# Mutating a minibinder against a bacterial pyrophosphokinase

The starting design is a helical minibinder of 91 residues, set against 2-amino-4-hydroxy-6-hydroxymethyldihydropteridine pyrophosphokinase, a bacterial enzyme of folate synthesis. All structures and outcomes here are model predictions, and experiments could show otherwise.

Target sequence: MGRAYLSLGSNIDAGRWLAAGVAELRERFGRIDVSPVYRSAAVGFDGPDFLNLAVGLESDLGPEALNDWLHALEDRHGRVRGGDRYASRTLDVDIVLYDDLVLTGAGHLELPRGELRHAFVLKPMADIAPDLRHPVTGQTMAALWAAFPADKEPLSDEKLAL

Starting design: SKEETLEHFREVLEELREIFDEGEITDEEAKEELEEKLDEEEEAVNEGDVEKTAKIMEDILAFAREKRSEHPGDDVYYKIADRLKVGLRVP

Predicted starting complex, target first:
């Protein structure tokens, strides 16, 4: 068993796809910790808002096998089909941390995930695991959030029953 | 600002080009299509069209997610998808 922290995000029908993603994680892994949901705007252009949350769970899959399983999850909840080349980000699921592992630059998986330095990942992580230490810097998620310049990456609360 | 956003997108594009150039793509038709999308992206950046640039990046992301499912051994698509997930969200 390993302790995994995941980031989930969506910018198309986001409430539906986040709910579906959380439900599948609960079915596969049992009890999970789910953060509050946060809304953020696309920066610099007129795109749809994103919703993001974090999940903590105990995994019987190793980090690479879990990553593969999560990619399959994304693919099942994936793409708007209509013959166009338009992008669709109905559900994104990434491993942010797996135990205290540090994996750099190799393969399909980098841990800690680089997005942890951004508000849309860090804030939900600090909510569900405030005392968890970053495996490289040793700082807790709460300390990282307290030092974060939140005005640079604004978030607002989104009420969503998950 | 618009200028800062375009500079950021140019940096993202440069990284995507490195991933494309250094990676191996086993499907020649997919390789050609991806290169065409990167060329379209570069043109949009050079024109200063922020909205078009963002839309093509979303198209490239969708393409990469589709191709990683079809070609799980090609690391290029995973790396492109990972970079683009952030590239449209922060300056």
């Amino acid at each position: 068993m390993g302790r995994a922290y995941l980031s989930l995000g969506s910018n198309i029908d986001a409430g539906r796809w986040l709910a579906a993603g959380v439900a599948e994680l609960r079915e596969r892994f049992g009890r999970i910790d789910v953060s509050p949901v946060y809304r953020s705007a696309a920066v610099g252009f007129d795109g749809p808002d994103f919703l993001n949350l974090a999940v903590g769970l105990e995994s019987d899959l190793g980090p690479e096998a879990l990553n593969d399983w999560l990619h399959a999850l994304e693919d099942r909840h994936g793409r708007v089909r209509g013959g166009d080349r338009y992008a669709s980000r109905t559900l994104d699921v990434d491993i942010v941390l797996y135990d205290d592992l540090v994996l750099t630059g190799a393969g399909h998986l980098e841990l800690p995930r680089g997005e942890l330095r951004h508000a849309f990942v860090l804030k939900p992580m600090a909510d569900i695991a405030p005392d968890l230490r970053h495996p490289v810097t040793g700082q807790t998620m709460a300390a990282l959030w307290a030092a974060f310049p939140a005005d640079k990456e604004p978030l607002s609360d989104e009420k969503l029953a998950l | 600002s618009k200028e800062e956003t375009l500079e950021h997108f140019r940096e993202v594009l440069e990284e995507l080009r490195e991933i494309f150039d250094e990676g191996e793509i086993t499907d020649e038709e997919a390789k050609e299509e991806l290169e065409e999308k990167l060329d379209e992206e570069e043109e949009a950046v050079n024109e200063g069209d922020v909205e078009k640039t963002a839309k093509i990046m979303e198209d490239i992301l969708a393409f990469a997610r589709e191709k990683r499912s079809e070609h799980p051994g090609d690391d290029v698509y995973y790396k492109i998808a990972d970079r683009l997930k952030v590239g449209l969200r922060v300056p």

The binder meets the target mainly through helices 3 and 4. Helix 3 runs along the target's loop around Arg85 to Arg89, while helix 4 reaches from target His71 and His108 to target Phe50 and Phe120. Both chains have an Arg89, so watch which is meant. Every mutation is in the binder, and each variant is built on and compared with the running best, initially the starting design.

## Asp59 to Pro and Arg89 to Pro

Does this pair damage predicted binding? It does; binding suffers.

Asp59, in helix 3, lies against target Arg85. Binder Arg89, in helix 4, hydrogen-bonds to target Ser40 and Asn52 and rests on target Phe50 and Phe120. The variant cannot be placed reliably on the target. Either proline could disrupt its helix, and neither is kept.

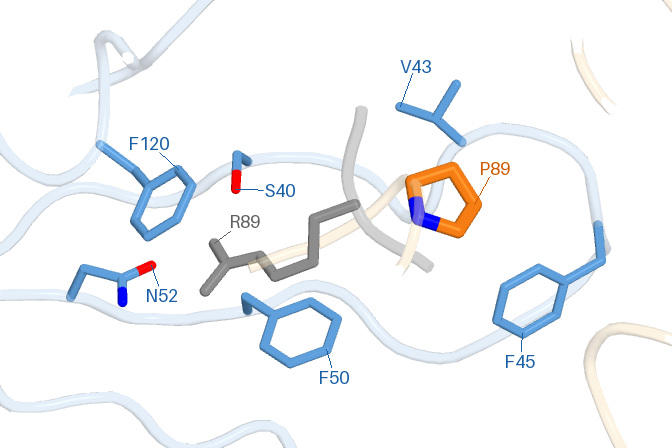
Arg89 to Pro near target Ser40, Phe50, Asn52 and Phe120, with the old side chain gray, the new one orange and target residues blue. The close-ups each come from a single predicted structure, whose polar contacts are dashed; the text counts only contacts that most of the models share.

## Glu51 to Lys

Would this mutation make predicted binding worse or better? Neither.

Glu51, in helix 3, only grazes target Phe45 and Asp46. Lysine forms a salt bridge with that aspartate, but binder Thr5 loses touch with target Gly44. A peripheral charge pair seems to add little, so Glu51 stays.

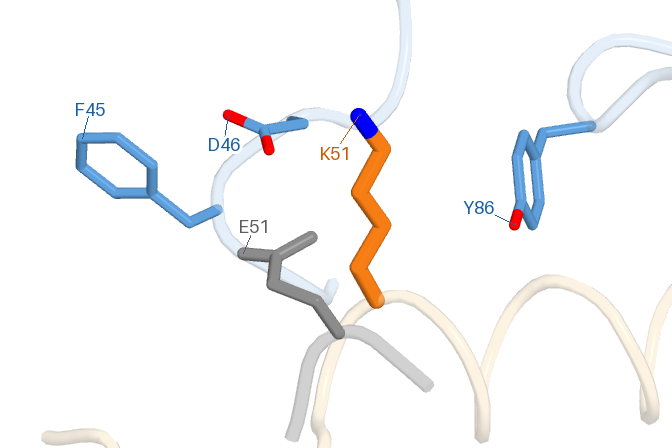
Glu51 to Lys beside target Phe45, Asp46 and Tyr86.

## Thr5 to Asn and Leu61 to Asp

What is the predicted verdict on these mutations? Neutral.

In helix 1, Asn5 touches target Gly44 as threonine does. In helix 3, Asp61 replaces leucine's packing against target Arg89 with a salt bridge, perhaps an even trade. The running best is unchanged.

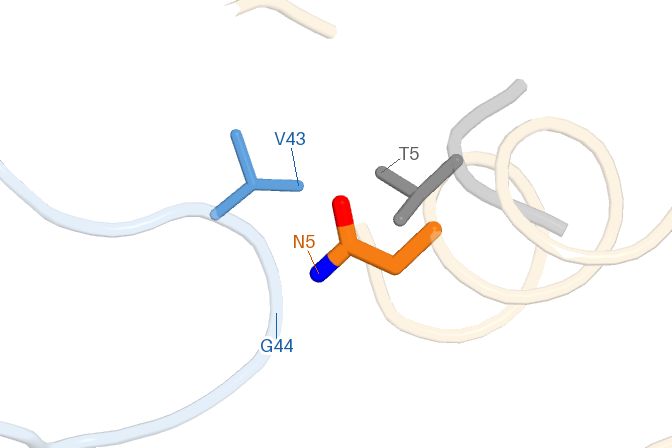
Thr5 to Asn beside target Val43 and Gly44.

## Lys37 to Glu and Val90 to Ile

Is this variant likely to be stickier? No, predicted binding is about the same.

Glu37, in helix 2, removes a positive charge near target Arg85 but finds no lasting partner. In the binder's tail, Ile90 extends valine's contact with target His118 to target Phe120 and Glu153. Both changes look helpful, and the contacts do not explain the flat result. Neither is kept.

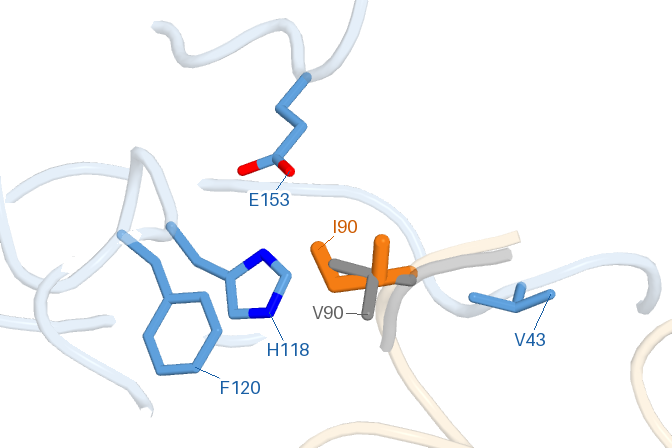
Val90 to Ile among target Val43, His118, Phe120 and Glu153.

## Asp59 to Glu

Is this mutation predicted to be beneficial, detrimental or neutral? Neutral.

The longer acid leaves target Arg85 and just brushes target Tyr86, which binder Ala62 now contacts. The Arg85 contact appears dispensable, though Asp59 remains.

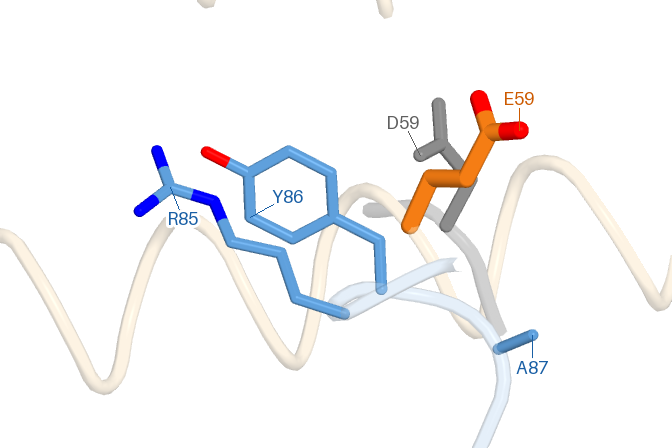
Asp59 to Glu beside target Arg85, Tyr86 and Ala87.

## Tyr78 to Leu

Does this mutation strengthen predicted binding? No, binding gets weaker.

Tyr78, in helix 4, lies against target His71 and His108. The shorter leucine keeps only His108, suggesting that reaching His71 matters. Tyrosine stays.

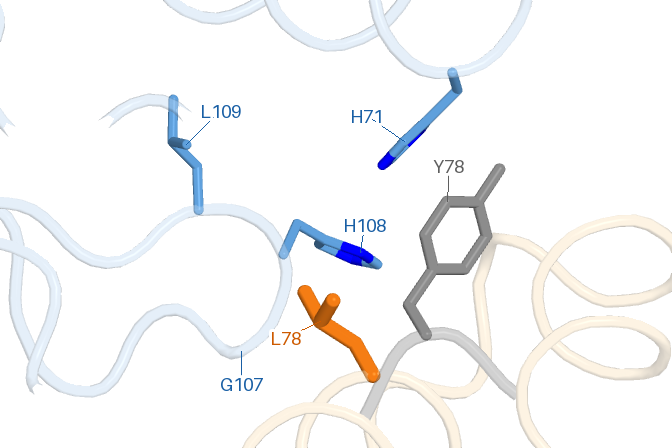
Tyr78 to Leu near target His71 and His108.

## Lys55 to Asn and Tyr78 to Lys

Does this pair damage predicted binding? It doesn't; binding is stable.

Asn55, in helix 3, gives up lysine's contact with target Tyr86. Lys78 loses target His108 but still reaches target His71 and forms a salt bridge with target Asp94, despite approaching the positive target Arg113. That may explain why it fares better than leucine, although the second mutation and a shifted pose cloud the comparison. The pair is set aside.

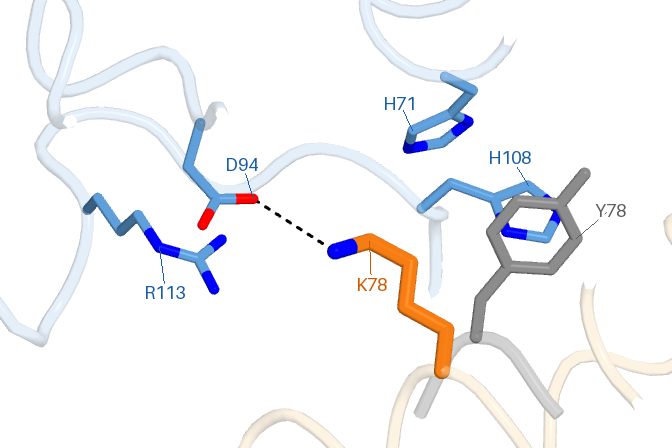
Tyr78 to Lys among target His71, Asp94, His108 and Arg113.

## Thr5 to Ile

Would this mutation make predicted binding worse or better? Neither.

Isoleucine touches target Gly44, as threonine and asparagine do, and binder Phe9 gains contact with target Val43. This edge position seems to accept polar and hydrophobic residues alike. Thr5 stays.

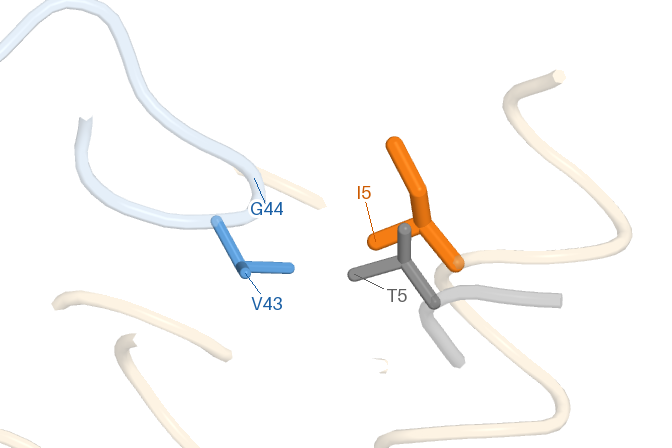
Thr5 to Ile beside target Val43 and Gly44.

## Val50 to Ser

What is the predicted verdict here? Neutral.

Val50, in helix 3, skims target Gly44 and Phe45, and serine skims only Gly44, so there is probably little to lose. Binder Leu88 gains a backbone hydrogen bond with target Val43, without evident benefit. Serine is not adopted.

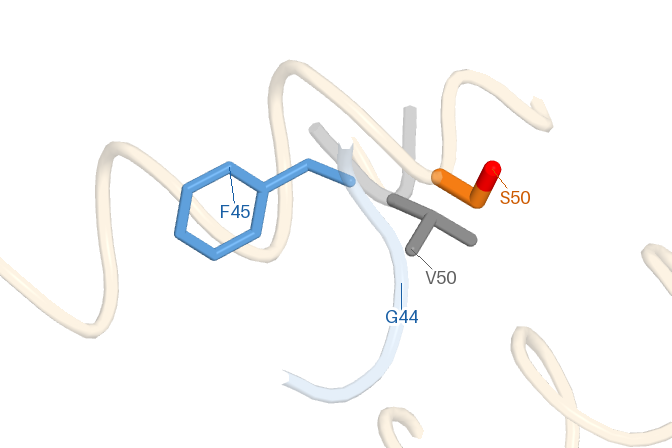
Val50 to Ser near target Gly44 and Phe45.

## Glu51 to Lys and Asp59 to Ser

Is this variant likely to be stickier? No, predicted binding is about the same.

This time Lys51 merely grazes target Phe45, so its salt bridge with target Asp46 looks unreliable. Ser59 loses target Arg85 and finds no replacement, again suggesting that contact is optional. Neither mutation carries forward.

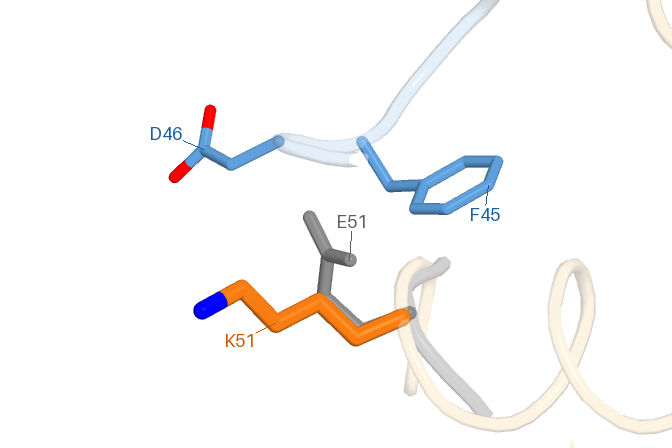
Glu51 to Lys near target Phe45 and Asp46.

## Glu66 to Arg

Is this mutation predicted to be beneficial, detrimental or neutral? Neutral.

Glu66, in helix 3, rests against target Arg79, whereas arginine hardly meets it, as might be expected of like charges. New hydrogen bonds from binder Glu58 and Arg65 to target Ser88 may compensate. The starting design remains the running best.

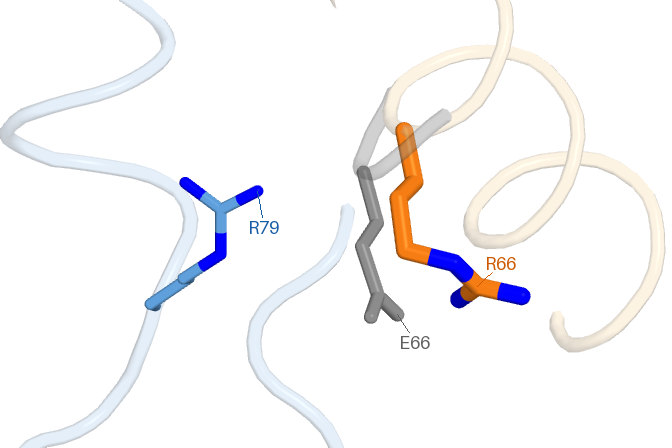
Glu66 to Arg beside target Arg79.

## Arg68 to Ala and Lys85 to Pro

Does this pair strengthen predicted binding? No, binding gets much weaker.

Arg68, in helix 3, touches target His71 and forms a salt bridge with target Glu74. Lys85, in helix 4, pairs with target Glu74 and Asp94. The variant has no dependable bound arrangement. It removes both positive charges from an acidic patch and puts proline in a helix, and these effects cannot be separated. Both mutations are dropped.

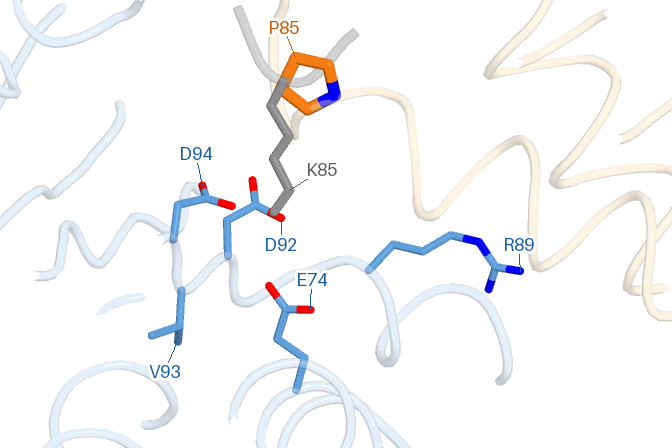
Lys85 to Pro near target Glu74, Arg89, Asp92 and Asp94.

## Glu58 to Trp

Does this mutation damage predicted binding? It doesn't; binding improves greatly.

Glu58, in helix 3, touches target Ala87 and forms a salt bridge with target Arg89. Tryptophan instead nestles against target Asn11, Phe45 and Phe50. Burying a broad ring against aromatic side chains plausibly outweighs the lost charge pair. Elsewhere, binder Arg68 gains a salt bridge with target Asp92, and binder Tyr78 a hydrogen bond to target His71. This variant becomes the running best.

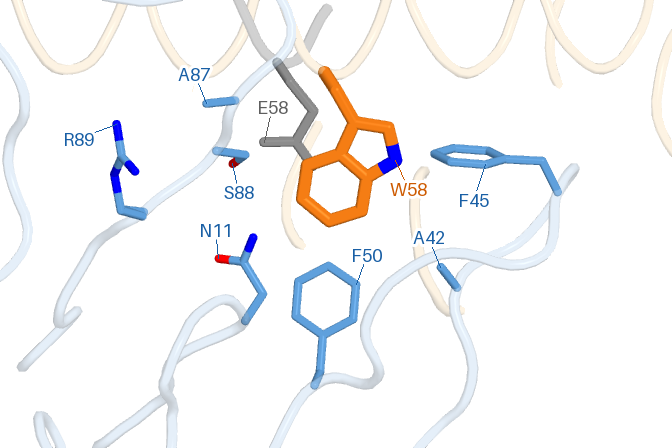
Glu58 to Trp among target Asn11, Phe45, Phe50, Ala87 and Arg89.

## Arg89 to Lys

Would this mutation make predicted binding worse or better? Worse.

Lysine keeps the charge and the packing against target Phe50 and Phe120, but loses arginine's hydrogen bond to target Asn52. Binder Arg68 also loses its salt bridge with target Asp92. Position 89 seems to need a hydrogen bond more than a charge, and lysine is rejected.

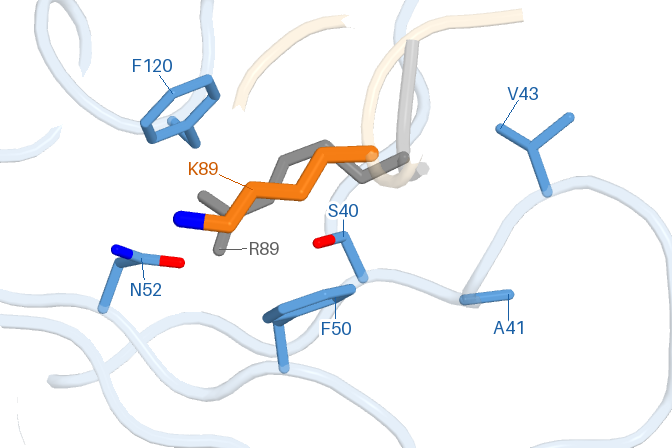
Arg89 to Lys near target Ser40, Phe50, Asn52 and Phe120.

## Trp58 to Glu and Ser69 to Lys

What is the predicted verdict on these mutations? Strongly detrimental.

Glu58 abandons target Phe45 and Phe50, making only faint contact with target Asn11 and Arg89. Lys69, in helix 3, touches target Asp75 but lacks serine's hydrogen bonds to it and to target Arg79. Given tryptophan's earlier effect, its removal probably explains much of the loss, though Lys69 may contribute. Trp58 and Ser69 stay.

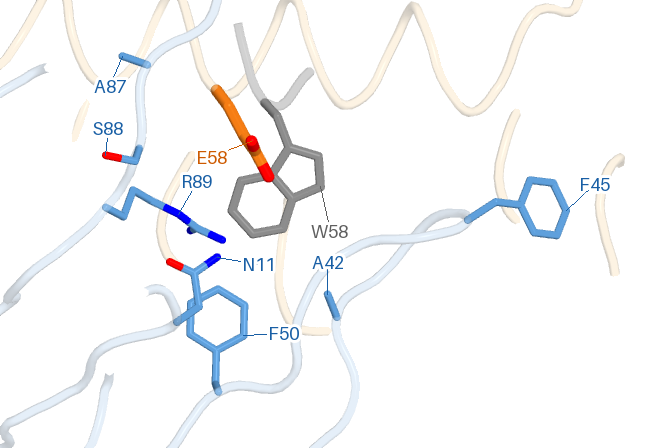
Trp58 to Glu near target Asn11, Phe45, Phe50 and Arg89.

## Arg89 to Trp and Val90 to Met

Is this variant likely to be stickier? No, predicted binding is about the same.

Trp89 loses target Asn52 and Phe120, but spreads over target Asn11, Ser40 to Ala42 and Phe50, and hydrogen-bonds to the backbone of target Pro48. Met90 keeps target Phe120 and Glu153, which valine reaches in the running best, but loses target His118. Binder Trp58 also loses target Phe50, so the tryptophans may compete for space. Neither mutation is kept.

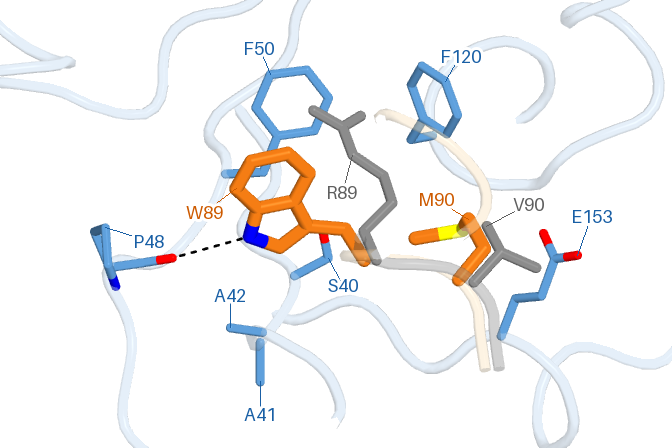
Arg89 to Trp and Val90 to Met near target Ser40, Pro48, Phe50, Phe120 and Glu153.

## Val50 to Ala and Arg89 to Gln

Is this pair predicted to be beneficial, detrimental or neutral? Beneficial.

Ala50 gives up valine's contact with target Gly44. Gln89 stays against target Phe50 and Phe120 and hydrogen-bonds to target Ser40 in place of Asn52. An uncharged amide may be easier to bury beside these rings, but neither mutation is tested alone, so the gain belongs to the pair. Both carry forward.

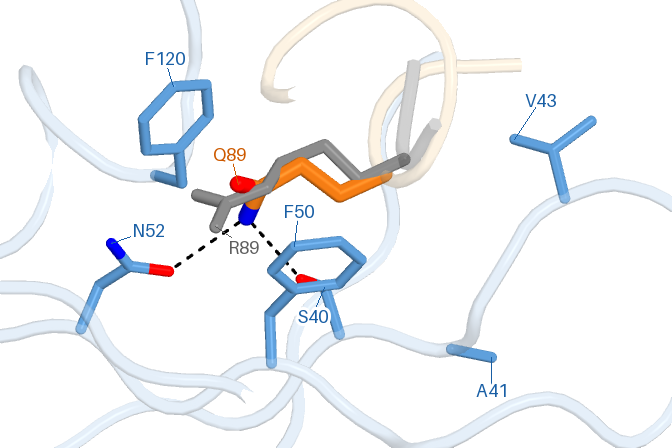
Arg89 to Gln near target Ser40, Phe50, Asn52 and Phe120.

## The final design

The overall best combines Val50 to Ala, Glu58 to Trp and Arg89 to Gln. It is predicted to bind far better than the starting design, with a confidently modelled interface.

Final sequence: SKEETLEHFREVLEELREIFDEGEITDEEAKEELEEKLDEEEEAVNEGDAEKTAKIMWDILAFAREKRSEHPGDDVYYKIADRLKVGLQVP

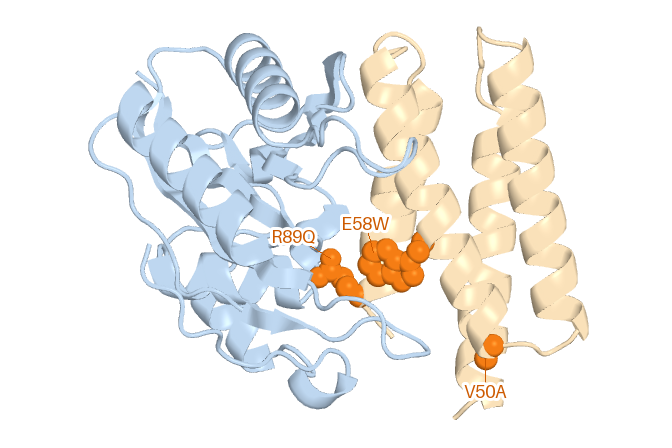
The final complex, with the target pale blue, the binder pale orange and side chains that differ from the start as orange spheres.

## What this target wants

The predictions favor a large aromatic side chain at binder position 58, where tryptophan finally sits against target Asn11, Pro48 and Phe50. At position 89 they favor a side chain that both packs against target Phe50 and makes a hydrogen bond, as glutamine does with target Ser40. Position 78 appears to need enough reach for target His71, which tyrosine provides.

The final model also pairs binder Arg65, Arg68 and Lys85 with the acidic patch at target Asp92 and Asp94, and binder Asp82 with target Arg113, though none is tested alone. Binder positions 5, 51, 59 and 66 tolerate several changes with little predicted gain.

The predictions argue against prolines in the interface helices, stripping positive charge from opposite the acidic patch, glutamate at 58, leucine at 78 and lysine at 89.